# Fitting a minibinder to a helical face of EngB

The surface this binder covers is a mostly helical face of EngB, a probable GTP-binding protein from Francisella tularensis subsp. holarctica. It mixes oily side chains with polar and charged ones.

Target sequence: MNYSKAKYIMGAAKVSQLPEDTGVEVAFAGRSNAGKSSALNTLTDQKGLARVSKTPGRTQLINLFDLGNNNRLVDLPGYGYAKVSESIKRQWQSEMENYLTSRKCLNGIVLLVDSRHELKEFDSLMIEMAISFDLNLHILLTKADKLNNKERAQANRMIESFLKTFVSTDKISYQLFSSLTKMGLDKFKEKLDTWYQ

Starting minibinder: IEELIEELLEYLRRHDPEQAREFEAFVRRQRARAGGSEAKLIRYVIVFTMFVGLMEPSARIRAEARRIERRLRRLLAQH

Here is the predicted structure of the unmutated complex.
Amino acid sequence: MNYSKAKYIMGAAKVSQLPEDTGVEVAFAGRSNAGKSSALNTLTDQKGLARVSKTPGRTQLINLFDLGNNNRLVDLPGYGYAKVSESIKRQWQSEMENYLTSRKCLNGIVLLVDSRHELKEFDSLMIEMAISFDLNLHILLTKADKLNNKERAQANRMIESFLKTFVSTDKISYQLFSSLTKMGLDKFKEKLDTWYQ
Amino acid sequence: IEELIEELLEYLRRHDPEQAREFEAFVRRQRARAGGSEAKLIRYVIVFTMFVGLMEPSARIRAEARRIERRLRRLLAQH
């Protein structure tokens, strides 16, 4: 796959606004500030590709990017906005849940986790969802350039220990990643190539 | 599994009718996906309860979702 040819299609507030549910989609998910936008820009070699609303928490869009051959990258809204109204949180919950559990062409999830932080309930939810719905999951332990070798080993142990609490993890993988240094980029592209048609 | 689904649905109808409608629609979709497998349906409903337990603004509703989640996981362990 040539990810550098990614082209923005649309931003959708609702799953009902998405294109026909065919082909293959891979979704990017993560807490706010987990490095999702930087990872998308690095993967596609395009600055500003994954730009979201200038007013955080007002409108949260599902952003779609065409990869050709009926393959799409999907940038899901980040979780954990600092201050948003309850109605916005509720709409975000409803559309996120609907996309992740109902979209048939969704084949895999890239979960962005800041390698310096602990796994949180959101990360647990994404893992459980992937297992329950038989989706591929690949965890990017981001900002690995900020870790020394001991800290990188700790991050790997953290995710391995966490995954042991689940029944089956044969479709779940993880790696260290840095958008700044491009550490792990080739391995990440190789993984994604196995998910697309 | 049917008793737990009904229990959560009736709770949501009393406390958040919109969420109740969403749960009912979710269960309908996931019954079709489960293809008659009770274990699959239990797993799908667990995912819904985790969404509610994490994201629902009402602490009372979050706590109820987590209570149902624990019971669903015990039921799943019997499979």

Every structure and binding effect here is predicted by computation, not measured in a laboratory. All mutations are in the binder, and each trial is compared with the template, the best design so far.

## Trial 1: L to V at position 54, R to K at position 66

Q: How do shorter side chains in helices 3 and 4 fare?

A: The design is more likely to bind, by the model, and becomes the template. Binder V54 keeps leucine's contacts with target Y79, E121, F122 and L125 and adds a backbone hydrogen bond to Y79, perhaps by sitting closer. K66 preserves the salt bridge to target E121.

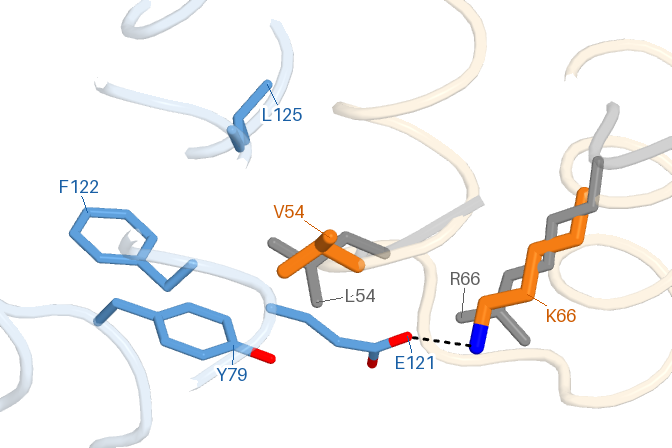
L to V at position 54 and R to K at position 66 near target Y79, E121, F122 and L125, with old side chains gray, new ones orange and target residues blue. Throughout, dashed lines are the polar contacts of just the one model drawn; the text follows the consensus of the predictions, so the two can differ.

## Trial 2: R to K at position 33, F to Y at position 51

Q: What follows from these conservative swaps in helices 2 and 3?

A: They are predicted to be very damaging. Binder K33 retains arginine's contacts with target T101 and F133. Y51 trades target M96, E97, L100 and M126 for Q93 and M129, so its hydroxyl may suit this largely oily patch poorly.

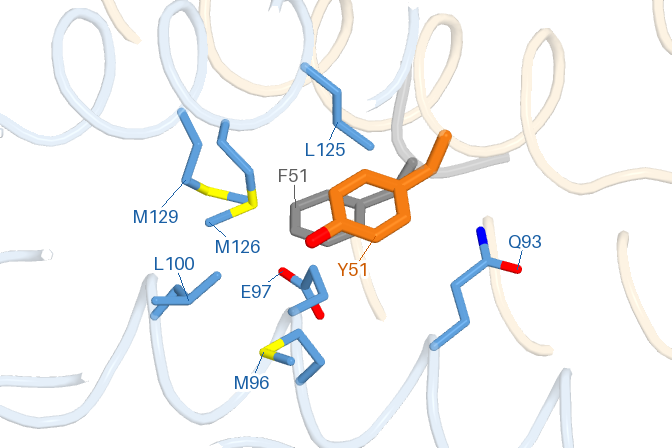
F to Y at position 51, with target Q93, M96, L125 and M129.

## Trial 3: Q to S at position 19, R to V at position 33, V to A at position 47

Q: What does trimming side chains along helices 2 and 3 do?

A: By the model, binding becomes much less likely. Binder S19 loses target R90 and Q93, and V33 loses T101 and F133. Where V47 rests against target E128, M129 and F133, alanine only grazes the surface. Any of these losses could contribute.

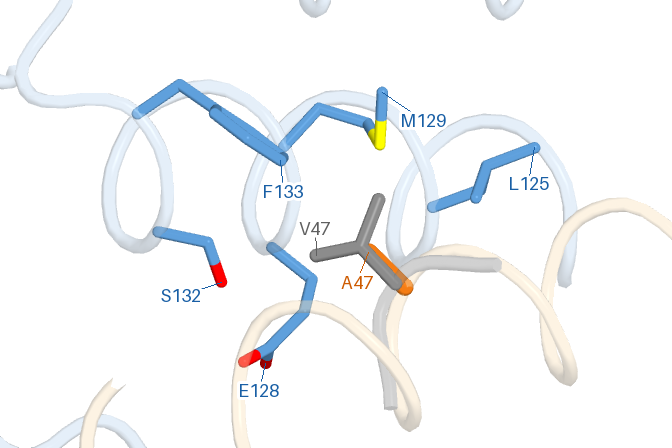
V to A at position 47, with target E128, M129 and F133.

## Trial 4: D to S at position 16, R to M at position 33, Y to N at position 44

Q: How do these mutations in a loop and helices 2 and 3 fare?

A: The predicted damage is large. Binder S16 cannot keep aspartate's salt bridge to target R90. M33 moves from target T101 and F133 to S102, while N44 leaves S132 and F133 for T101, suggesting a shifted binder.

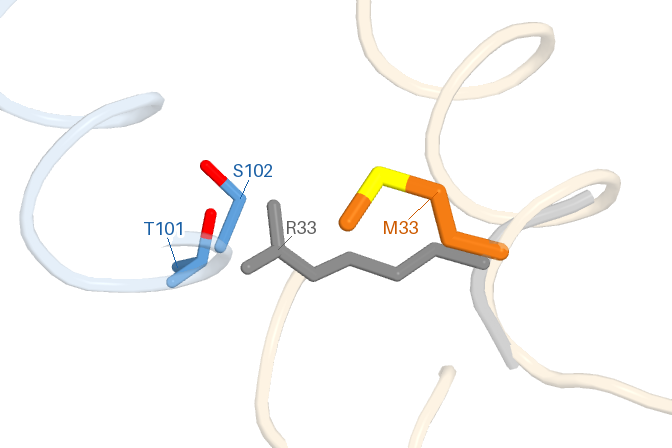
R to M at position 33 near target T101 and S102, with the old binder laid onto the new pose.

## Trial 5: E to M at position 22, M to F at position 55

Q: What happens with methionine in helix 2 and a ring in helix 3?

A: The pair is predicted to be advantageous and enters the template. Binder M22 replaces a salt bridge to target R90 and a hydrogen bond to S94 with packing against R90, Q93 and S94. F55 keeps target Y79, W92 and Q93 and adds F122, plausibly because a ring suits these aromatic neighbors.

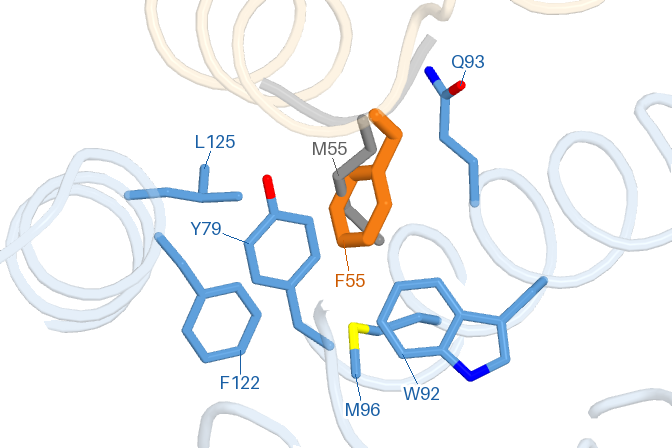
M to F at position 55, with target Y79, W92, Q93 and F122.

## Trial 6: F to H at position 51, V to K at position 52

Q: How does helix 3 take adjacent polar residues?

A: This design is far less likely to bind, by the model. Binder H51 keeps target Q93, E97 and L125 but loses M96 and M129. V52 only brushes target Q93, and K52 finds no lasting partner. Added polarity beside an oily surface may be the cost.

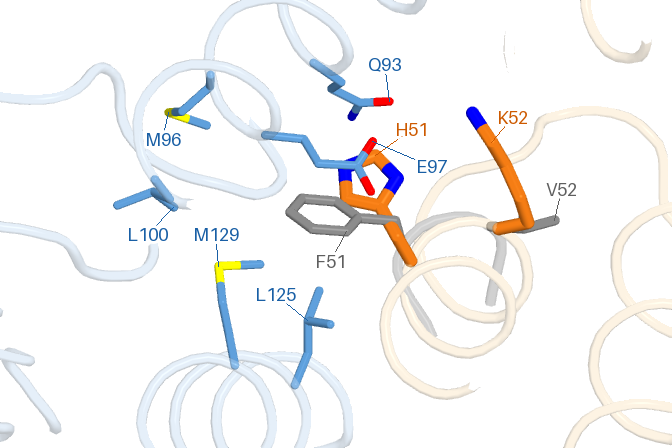
F to H at position 51 and V to K at position 52, with target Q93, M96, L125 and M129.

## Trial 7: V to I at position 54, K to Q at position 66

Q: What comes of more bulk in helix 3 and less charge in helix 4?

A: The mutations are predicted to be damaging. Binder I54 still touches target E121 and L125 but loses F122 and Y79, hydrogen bond included, perhaps through a poorer fit. Neutral Q66 gives up the salt bridge to target E121.

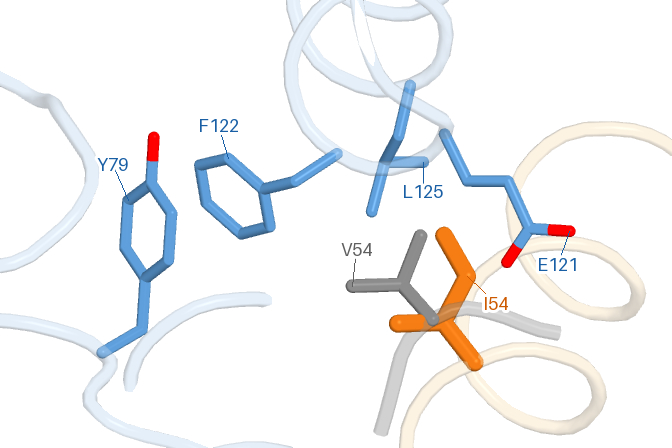
V to I at position 54, with target Y79, E121, F122 and L125.

## Trial 8: Y to L at position 44, E to D at position 56

Q: What do smaller residues in helix 3 and the following loop do?

A: Heavy damage is predicted. Binder L44 keeps target F133 but loses S132, while D56 preserves the salt bridge to target R90. Such modest contact changes do not explain the size of the drop.

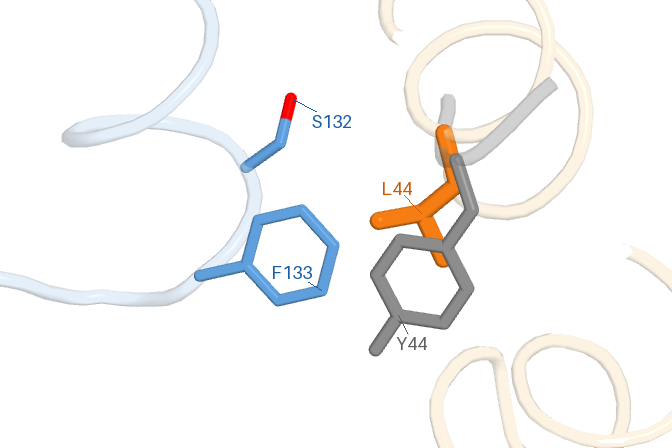
Y to L at position 44, with target S132 and F133.

## Trial 9: R to H at position 33, F to L at position 48

Q: How do these replacements in helices 2 and 3 compare?

A: They are predicted to be tolerated, and the template stays. Binder H33 loses arginine's hydrogen bond to the target T101 backbone and its packing on F133. L48 rests on target E97, whereas phenylalanine only skims Q93. The effects may offset, or both may be small.

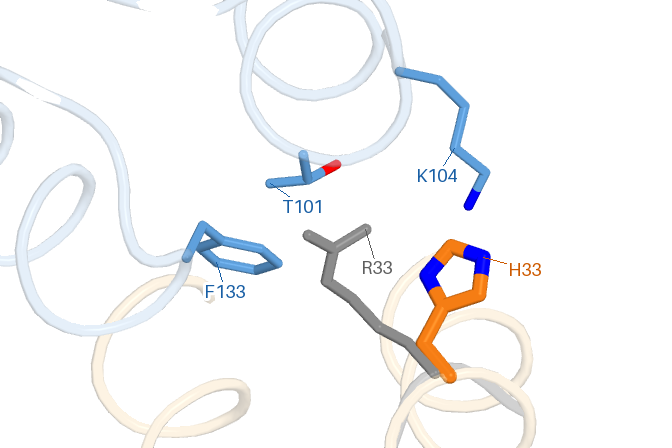
R to H at position 33, with target T101, K104 and F133.

## Trial 10: E to Q at position 18, I to V at position 46

Q: What if helix 2 loses a charge and helix 3 a methyl group?

A: By the model, binding is about as likely, so the template is unchanged. Binder Q18 has weaker contact with target R90 than glutamate does, and V46 meets target E128 just as isoleucine does.

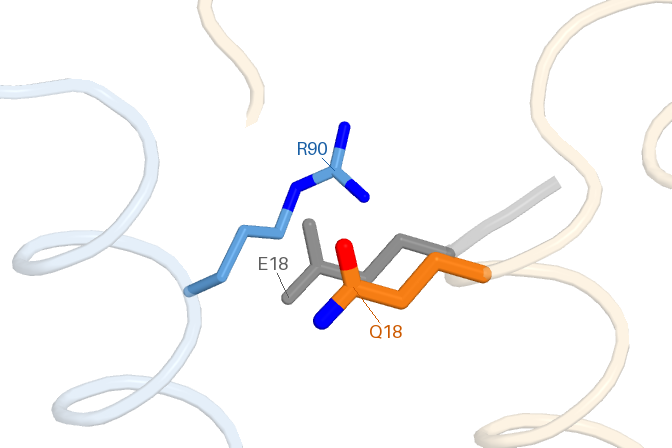
E to Q at position 18, with target R90.

## Trial 11: V to A at position 54, F to E at position 55

Q: How do alanine and an acid fare late in helix 3?

A: Together they are predicted to be severely damaging. Binder A54 loses target Y79 and L125, and E55 retains only F122 of the ring's partners. Both probably leave the aromatic patch underfilled, and a charge there is likely unwelcome.

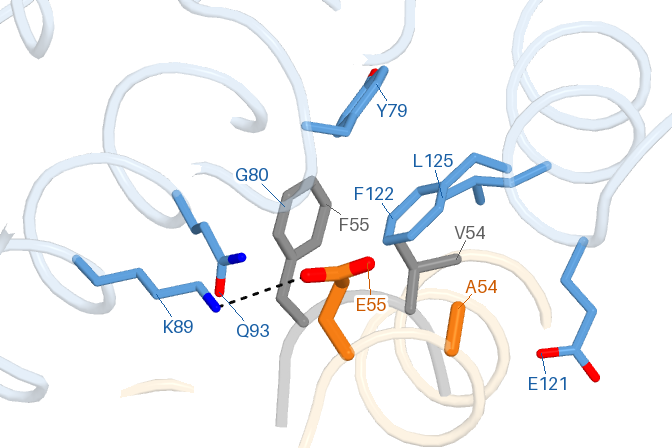
V to A at position 54 and F to E at position 55, with target Y79, Q93, F122 and L125.

## Trial 12: F to H at position 26, Y to L at position 44, F to N at position 51

Q: What follows from replacing these rings in helices 2 and 3?

A: The model makes binding far less likely. Binder H26 adds a hydrogen bond to target E97, and L44 keeps S132 and F133. N51 loses target M96, E97 and M129, again pointing to polarity here, though L44 also appears in the poorly faring trial 8.

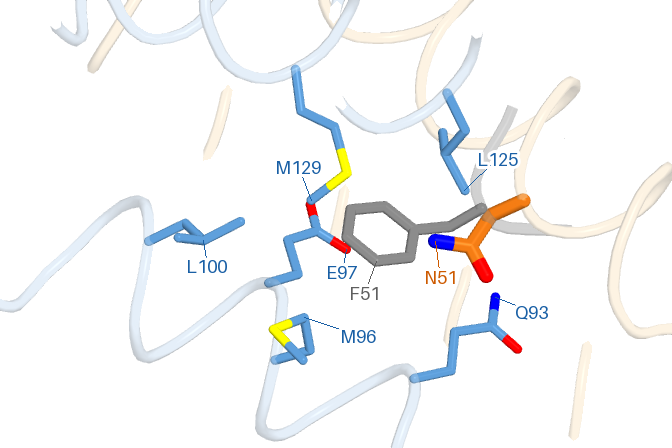
F to N at position 51, with target M96, E97, L125 and M129.

## Trial 13: F to M at position 48, F to Q at position 55

Q: What happens when flexible chains replace these helix 3 rings?

A: The design is less likely to bind, by the model. Binder position 48 merely brushes target Q93 either way. Q55 loses target Y79 and W92, and neighboring V54 stops packing against Y79 and L125, so the ring at 55 seems the greater loss.

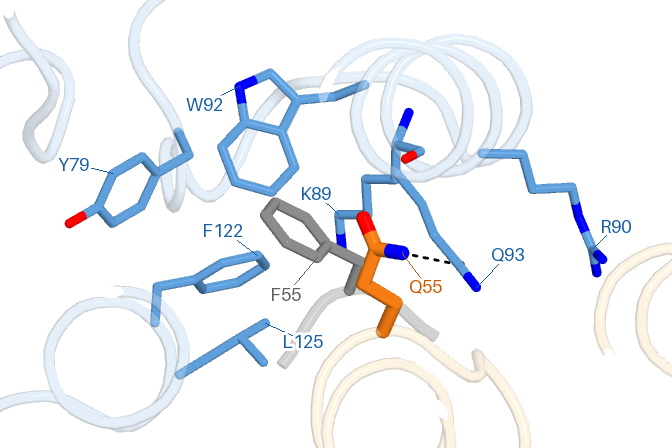
F to Q at position 55, with target Y79, W92, Q93 and F122.

## Trial 14: R to F at position 43, M to I at position 50

Q: How does helix 3 take a new ring and a branched chain?

A: The pair is predicted to be highly damaging. In the template, binder R43 hardly reaches target S132, while M50 lies across S124, L125 and E128. The mutant cannot be placed reliably on the target, so the cause remains unclear.

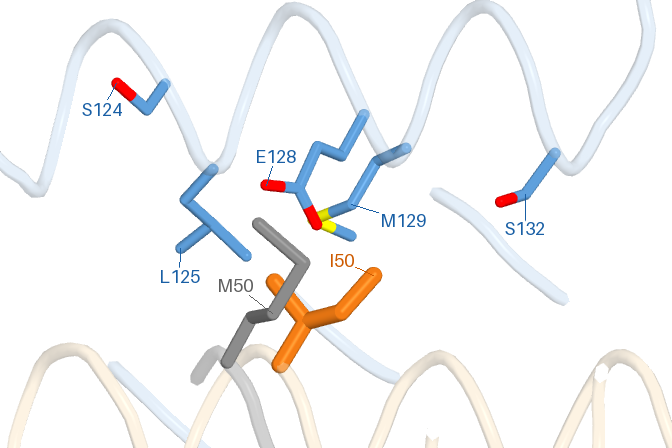
M to I at position 50, with target S124, L125 and E128.

## Trial 15: F to Y at position 26, F to L at position 51, I to V at position 61

Q: What do these mutations across helices 2, 3 and 4 do?

A: They are predicted to be advantageous and are carried forward. Binder Y26 stays against target E97, and position 61 remains out of steady contact. L51 loses target M96 and M129, but F55 picks up M96 while releasing F122. H51 keeps the same partners as L51 in a far poorer design, so leucine's nonpolar character may matter, though no mutation is tested alone.

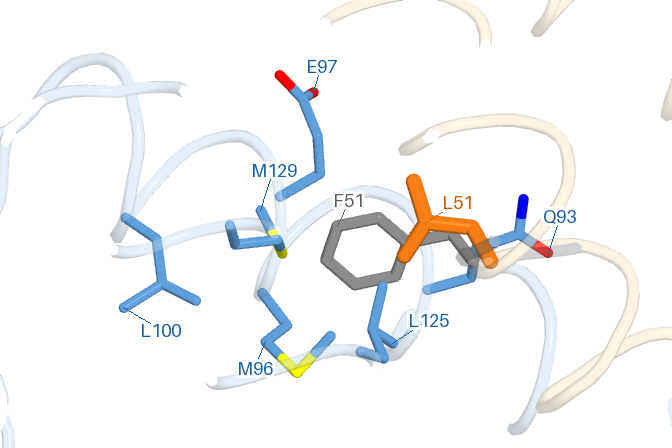
F to L at position 51, with target Q93, M96, E97 and L125.

## The resulting design

The best design combines trials 1, 5 and 15. By the model, it is far more likely to bind than the start, with a confidently predicted interface.

Final sequence: IEELIEELLEYLRRHDPEQARMFEAYVRRQRARAGGSEAKLIRYVIVFTMLVGVFEPSARVRAEAKRIERRLRRLLAQH

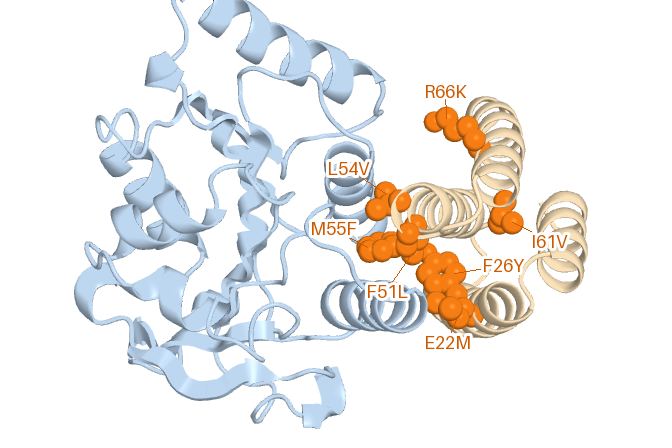
The final complex, with the target pale blue, the binder pale orange and side chains that differ from the start as orange spheres.

## What this target wants

Because mutations come in groups, preferences at single positions are inferences. The predictions favor a hydrophobic face on binder helix 3: valine at 54 and phenylalanine at 55 against target Y79 and its neighbors, and leucine or phenylalanine at 51 against L125. They also favor keeping binder Y44, V47 and M50 along the target helix running from S124 to F133.

Around this core, the favored design places binder M22 against target Q93 and S94, Y26 against E97, and acids at 16, 18 and 56 beside R90. Binder positions 18, 33, 46 and 48 allow some variation, and the final design does without the K66 salt bridge to target E121.

The predictions argue against polar side chains at binder positions 51 and 55, alanine or isoleucine at 54, replacing Y44 with leucine or asparagine, and trimming several contact residues at once.